# Mutating a nanobody against an HTH gntR-type domain-containing protein

The target is an HTH gntR-type domain-containing protein from Actinomycetes.

Target sequence: MTTSSPSTVGRIVRAPKTAELIATDLRRQIVKGDLQPGATLPPEVQLMGQYGVSRPTLREAFRILETETLIIVRRGSRGGAQVMTPDSSVAARYVGLLLQLRQTTVLDVYEARMVVEPYCARLLAKRRTTADLADMRQCIADLSAVVEAGIEAVPDARLWTDLTYQFHVLIFERCGNQTLAVQCEVLAEIVATHLHQTIVQGFSADNAPAARFRRTIRSYEKMVGFVEAKDAEAAEAHWRSHMEGAGKTIFADQPRDRPVVDLFN

Starting nanobody, numbered sequentially rather than by an antibody scheme: EVQLLESGGGLVQPGGSLRLSCAASGRFFRPRAMAWFRQAPGKERELVSEISWLGRTNYADSVKGRFTISRDNSKNTLYLQMNSLKPEDTAVYYCNAKLGWGFYGEDYWGQGTLVTVSS

Modelled complex:
Amino acid sequence: MTTSSPSTVGRIVRAPKTAELIATDLRRQIVKGDLQPGATLPPEVQLMGQYGVSRPTLREAFRILETETLIIVRRGSRGGAQVMTPDSSVAARYVGLLLQLRQTTVLDVYEARMVVEPYCARLLAKRRTTADLADMRQCIADLSAVVEAGIEAVPDARLWTDLTYQFHVLIFERCGNQTLAVQCEVLAEIVATHLHQTIVQGFSADNAPAARFRRTIRSYEKMVGFVEAKDAEAAEAHWRSHMEGAGKTIFADQPRDRPVVDLFN
Amino acid sequence: EVQLLESGGGLVQPGGSLRLSCAASGRFFRPRAMAWFRQAPGKERELVSEISWLGRTNYADSVKGRFTISRDNSKNTLYLQMNSLKPEDTAVYYCNAKLGWGFYGEDYWGQGTLVTVSS
């Protein structure tokens, strides 16, 4: 017989918050896959009965899960909650904040990417599928089409930047190691806007020579060749050299002490 | 500037089918994700289906097995094949695209197409 009740001198003995326990149970079902992304949770009345709790207590559990981006709660009538597919942007925001508090530079983050992404390239070469090669080749074909149309035929540099970013994402998303993929996603998202702005500003330097863009495409073609051949050591070495060269170009006319910023500001 | 234009909505009987299309303006359009959302009168907009740029799909439980999302990159077009339609599927259906990466990413929305399922 254990009960939480007010004690003499104003002390309160507290039980664990029931809403946190409900949130923990639902979170486990989501993580285990018993509740899939896109699934709708049972109606609130049903869940209230199953957990033996009031609607306010259930709603607090939903707020916990919604803050974690595991569900989205519909407003209005007795709409339910839908299980979400969280992405790396939430983690990137928290890591980005920590890096801002440490006054970390964009170059510092890029250097960290040069440690991790080349190893992803190594793993991709060992583990690639025919679909991985097809996706990489499609990205190169899209980049080639941009160059063939000429820089002035493309309204801005956004498309080029997005496609080069997608090629990097293919390397770490398809490497077969989920931990490295998440780490690379977080780092890439933290600096993506800074790098995008820098590359776009480079386009304003009188339609940057087409030779630079063709060099990037040739570098990507080499990468695909090493991945196709399953040459893990060459893939890693090539991607490291590629990122080192790209970094020199990207940071050539930029302050090396440019801090990481949360673009939400 | 990217514009999304939905089409294919209309009035259909329960059990019927419709195919929604969402055409994107521009020659080179490679969003990181595209999705269909719907909003019934008096309700909030809800995710129906999503497809990532790598081809990974997901569906709301209420439409699994009945709806199929797909895209055609050569035509910059997103599709939603809707089979075995129910009155509960009545809503305005919106096309969504996420362009850009990191914190700079932008959501683009179409103006919507009405789907009415009734006798």

All structures and binding changes described here are computed predictions, not laboratory measurements.

## 1. Trp53Ser

The CDR2 mutation Trp53Ser is predicted to be strongly deleterious. In the starting design, our initial baseline, Trp53 lies against Gln166, Val169 and Leu170 on a target helix. With serine, no reliable binding pose emerges, probably because a small polar side chain cannot cover this largely hydrophobic patch.

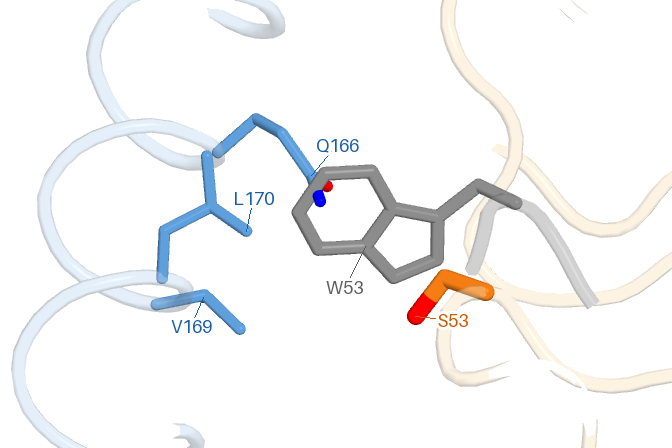
Trp53Ser, with the old side chain in gray, the new one in orange, and target residues Gln166, Val169 and Leu170 in blue. Here and below, any dashes link polar atoms that lie close in one sampled model; some don't hold up in repeat predictions, and the text doesn't count them.

## 2. Leu54Phe, Phe103Trp and Glu106Asp

Combining Leu54Phe in CDR2 with Phe103Trp and Glu106Asp in CDR3 is predicted to be highly deleterious. In the baseline, Leu54 grazes the target, Phe103 rests on target Ala92, Arg93 and Leu263, and Glu106 forms a salt bridge with target Arg158.

The candidate cannot be placed with confidence. Larger rings may crowd the interface, and the shorter aspartate may fail to reach the arginine, but these effects cannot be separated.

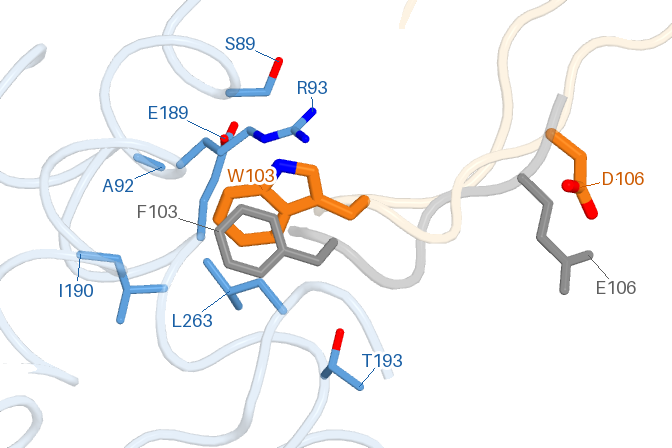
Phe103Trp and Glu106Asp, with target residues including Ala92, Arg93 and Leu263.

## 3. Phe103Lys, Tyr104Arg and Tyr108Trp

For Phe103Lys, Tyr104Arg and Tyr108Trp, all in CDR3, the prediction is strongly deleterious. Baseline Tyr104 sits against target Thr193 and His196, while Tyr108 has no consistent partner. Replacing the contacting rings at 103 and 104 with flexible, positively charged chains may explain why the binding mode becomes uncertain. The starting design remains the baseline.

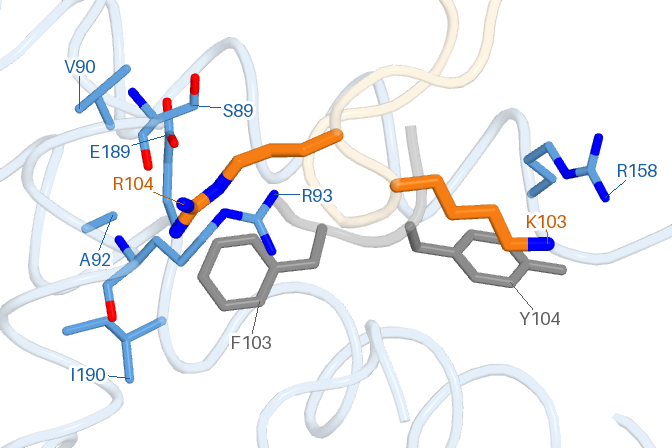
Tyr104Arg and Phe103Lys, overlaid on the earlier design's pose, near target Ala92, Arg93, Arg158 and Glu189.

## 4. Asn58Phe

Asn58Phe, in CDR2, is predicted to be beneficial. Asparagine only brushes target Thr85, whereas phenylalanine settles against the target's Pro37, Gly38, Gln82 and Met84. Proline, methionine and the exposed backbone at a glycine offer good surfaces for a ring, so added burial is the likely explanation.

Elsewhere, nanobody Arg30 gains contact with target Leu159, and nanobody Trp101 loses target Val169. This candidate becomes the baseline.

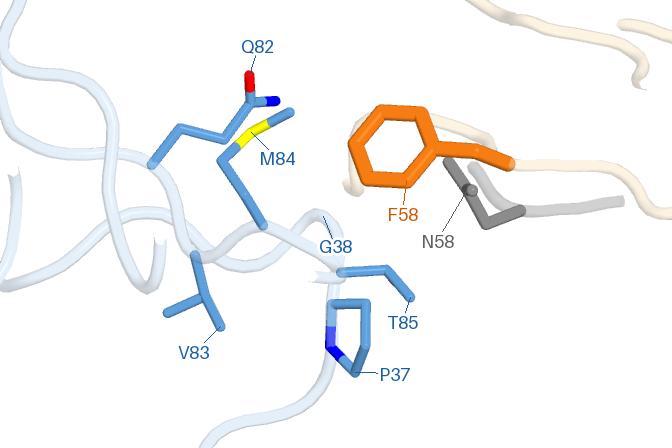
Asn58Phe among target Pro37, Gly38, Gln82, Met84 and Thr85.

## 5. Trp53Asp

A large deleterious effect is predicted for Trp53Asp. Like serine, aspartate removes the ring covering target Gln166, Val169 and Leu170, and leaves no dependable pose. Burying a charge against valine and leucine would probably add a further cost, and the baseline keeps its tryptophan.

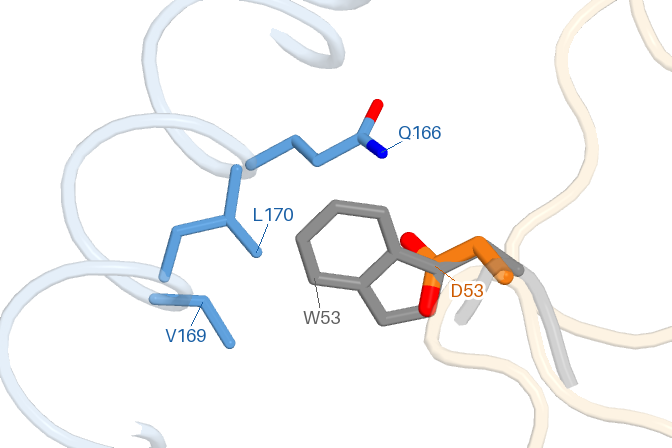
Trp53Asp beside target Gln166, Val169 and Leu170.

## 6. Phe28Thr and Leu99Ser

Together, Phe28Thr in CDR1 and Leu99Ser in CDR3 are predicted to be neutral. Thr28 keeps the contact with target Leu159 but gives up target Ala145 and Val146. Position 99 trades a marginal contact with target Arg158 for an equally faint one with target Asp162. Either the lost packing matters little or the mutations offset each other. The baseline is unchanged.

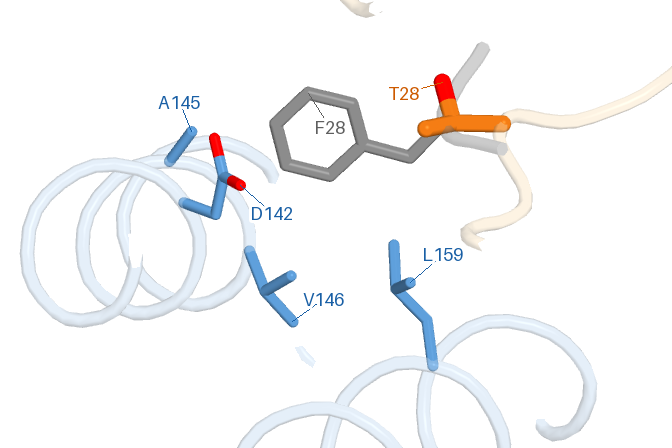
Phe28Thr with target Asp142, Ala145, Val146 and Leu159.

## 7. Arg56Lys, Phe58Lys and Tyr104Gly

The candidate carrying Arg56Lys, Phe58Lys and Tyr104Gly is predicted to be severely deleterious and is set aside. Position 56 has no stable contact before or after. Lys58 abandons the patch that phenylalanine covers and merely skims target Thr85.

Gly104 loses the tyrosine's hydrogen bonds to target Asp162 and His196, along with its packing around target Ala192 and Thr193. The missing rings are the likely cause, though their shares are unknown.

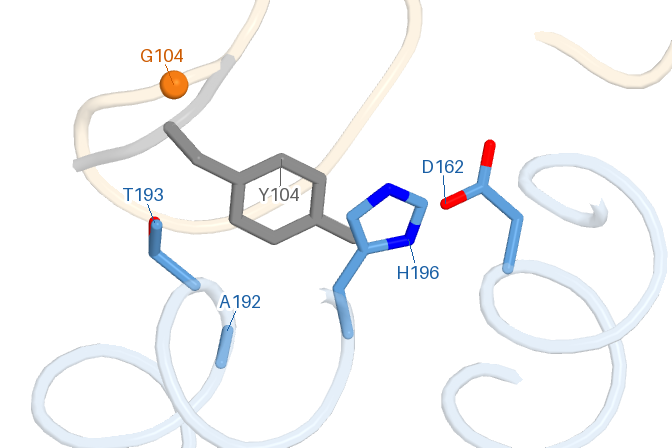
Tyr104Gly with target Asp162, Ala192, Thr193 and His196.

## 8. Phe28Thr, Trp53Phe and Leu99Ser

Phe28Thr, Trp53Phe and Leu99Ser are jointly predicted to be beneficial. Candidate 6 differs only in lacking Trp53Phe, so that mutation makes the difference, at least alongside the other two.

Phe53 still covers target Gln166, Val169 and Leu170, Thr28 retains target Leu159, and Ser99 now hydrogen bonds to target Asp162. Nanobody Leu54 also gains a backbone hydrogen bond to target Arg174. The smaller ring may preserve the hydrophobic contact while letting nearby loops settle more closely. All three mutations enter the baseline.

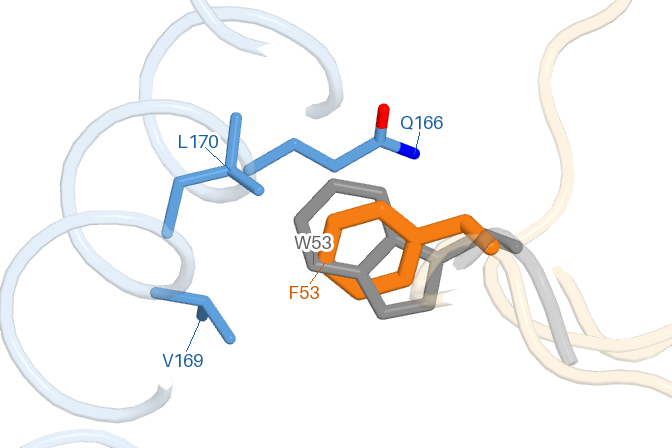
Trp53Phe against target Gln166, Val169 and Leu170.

## 9. Tyr59Gln, Phe103Gly and Gly105Ala

The prediction for Tyr59Gln in CDR2, with Phe103Gly and Gly105Ala in CDR3, is beneficial. Position 59 stays at the fringe of target Pro37 and Gly38, and position 105 still has no lasting contact. Gly103 gives up the ring's packing but keeps a backbone hydrogen bond to target Thr193 and adds one to the backbone of target Leu263.

Nanobody Arg27 also gains a salt bridge to target Asp156, and nanobody Ser99 a hydrogen bond to target Arg158. Glycine may let the main chains approach each other, although its effect is not isolated. The whole set is carried forward.

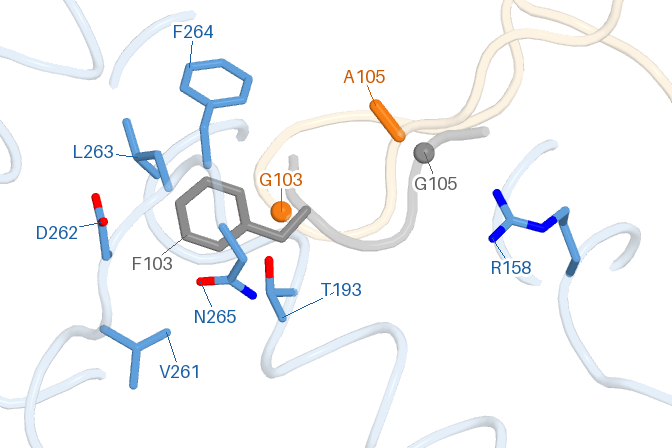
Phe103Gly and Gly105Ala near target Arg158, Thr193, Asp262 and Leu263.

## 10. Leu54Arg and Tyr104Phe

Pairing Leu54Arg with Tyr104Phe is predicted to be strongly deleterious. Baseline Leu54 now nestles against target Val169, Leu170 and Glu173. Tyr104 lies among target Arg158, Thr161, Ala192 and His196, and hydrogen bonds to target Asp162.

No convincing pose is found, so the baseline stands. Arginine brings charge to a partly hydrophobic surface, and phenylalanine lacks the hydroxyl needed for the bond to target Asp162. Either could be responsible.

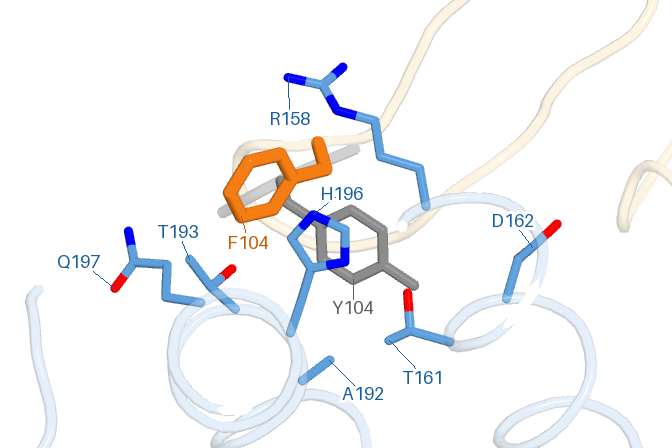
Tyr104Phe among target Arg158, Thr161, Asp162, Ala192 and His196.

## 11. Phe58Asn and Gly103Phe

Restoring two starting residues through Phe58Asn and Gly103Phe is predicted to be highly deleterious, and neither is kept. Asn58 leaves the target patch around Pro37 and Met84 uncovered. Phe103 leans on target Leu263 and Asn265 but loses the backbone pairing with Leu263. This agrees with candidates 4 and 9, and suggests that a ring at 103 cannot make up for one at 58.

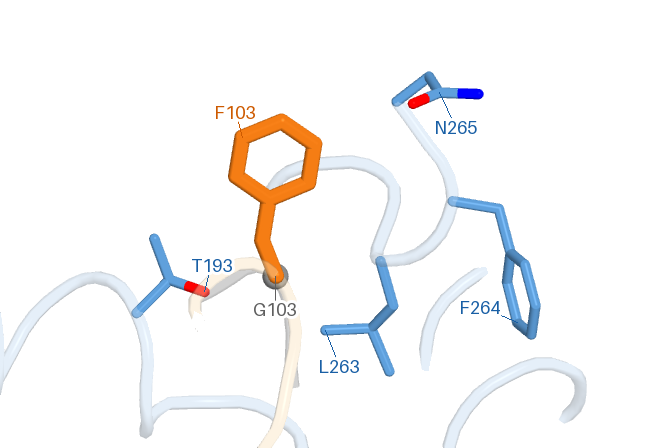
Gly103Phe with target Thr193, Leu263, Phe264 and Asn265.

## 12. Phe53Ile and Tyr104Asp

Phe53Ile with Tyr104Asp is predicted to have a large deleterious effect. The nanobody has no well-defined placement, and the baseline is retained. Isoleucine is hydrophobic, but its branched shape may cover target Gln166, Val169 and Leu170 less well than a flat ring. Asp104 removes the tyrosine's packing surface and would put a negative charge near target Asp162. Neither mutation is tested alone.

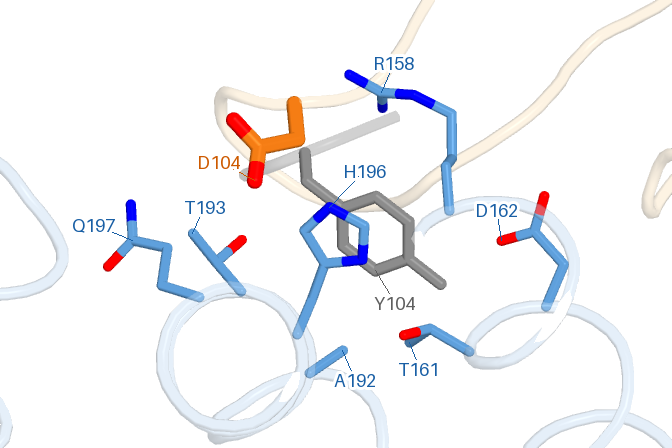
Tyr104Asp with target Arg158, Asp162, Ala192 and His196.

## 13. Gly100Trp

On its own, the CDR3 mutation Gly100Trp is predicted to be strongly deleterious. Glycine scarcely meets target Arg158 and Asp162, while tryptophan presses against target Asp162, Tyr165, Gln166 and Val169.

However, the pose shifts. Nanobody Trp101 picks up target Ala192 and His196, while nanobody Arg27, Arg30 and Leu54 lose packing with target Asp156, Leu159 and Val169, respectively. The bulky ring seems to make its contacts at the expense of the wider fit, so glycine stays.

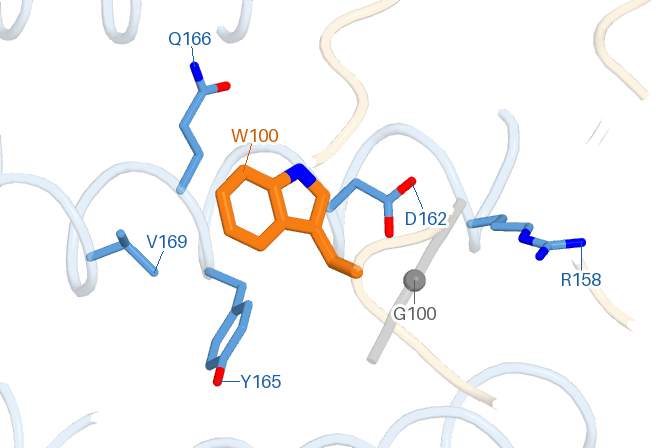
Gly100Trp beside target Arg158, Asp162, Tyr165, Gln166 and Val169.

## 14. Phe29Pro, Arg30Thr and Gly103Asp

A severely deleterious outcome is predicted for Phe29Pro, Arg30Thr and Gly103Asp. In CDR1, baseline Arg30 forms a salt bridge with target Asp142, lies along target Leu159 and Leu163, and makes a backbone hydrogen bond to target Gln166. Thr30 manages only glancing contacts, as does Pro29, which may also distort the loop.

Asp103 keeps the bond to target Thr193 but loses the backbone pairing with target Leu263. Any of these changes could contribute, and none is adopted.

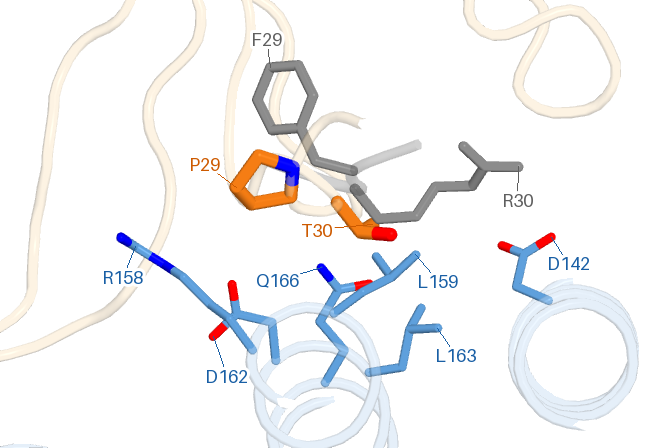
Arg30Thr and Phe29Pro near target Asp142, Leu159, Leu163 and Gln166.

## 15. Met34Ser and Ser52Asn

Met34Ser in CDR1 and Ser52Asn in CDR2 are together predicted to be beneficial, and both join the baseline. Neither position engages the target consistently before or after, so direct contacts do not explain the result. An effect on loop shape is possible.

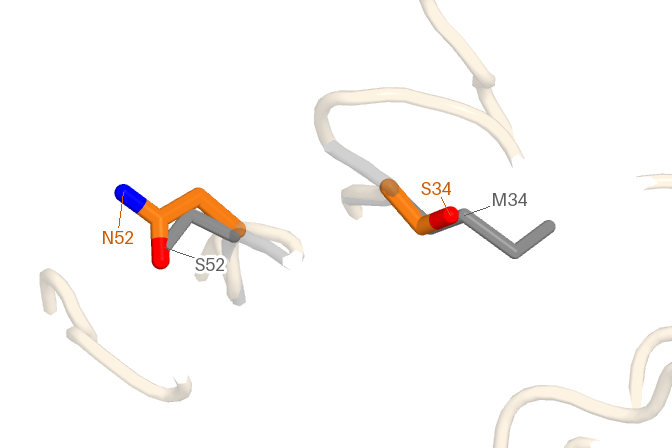
Met34Ser and Ser52Asn, with no target residue close enough to be drawn.

## The resulting design

Candidate 15 is the best overall and is predicted to bind far better than the starting nanobody. It carries Phe28Thr, Met34Ser, Ser52Asn, Trp53Phe, Asn58Phe, Tyr59Gln, Leu99Ser, Phe103Gly and Gly105Ala, and its interface is modelled with confidence.

Final sequence: EVQLLESGGGLVQPGGSLRLSCAASGRTFRPRASAWFRQAPGKERELVSEINFLGRTFQADSVKGRFTISRDNSKNTLYLQMNSLKPEDTAVYYCNAKSGWGGYAEDYWGQGTLVTVSS

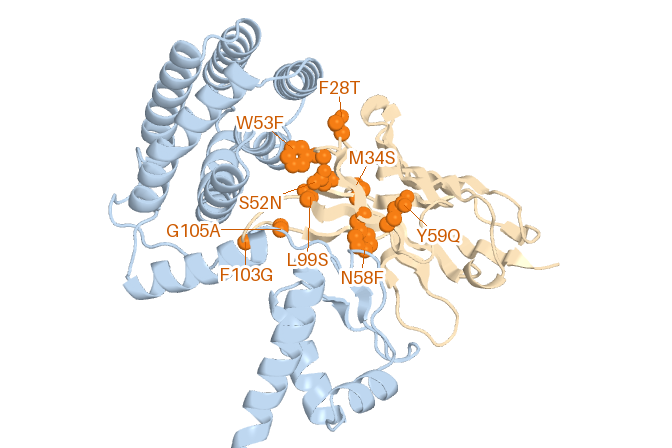
The final complex, with the target in pale blue, the nanobody in pale orange and side chains that differ from the start as orange spheres.

## What this target wants from a binder

The clearest predicted preferences are in CDR2: phenylalanine at 53, against the target helix around Gln166 and Val169, and phenylalanine at 58, on target Pro37, Gly38 and Met84.

On the less direct evidence of combined mutations, the predictions also favor tyrosine at 104, with its ring against target His196 and its hydroxyl at target Asp162. The same holds for leucine at 54 beside target Leu170, arginine at 30 opposite target Asp142, and glycine at 103, where the backbone makes the contact. Nanobody Trp101 on target Tyr165, and framework Glu44 and Glu46 beside target Arg75 and Arg74, also line the modelled interface, though they are never mutated.

The predictions disfavor small polar or acidic residues at 53 and a bulky ring in place of Gly100. They also weigh against every tested combination that replaces Arg30, Leu54, Phe58 or Tyr104, or that shortens Glu106, the partner of target Arg158.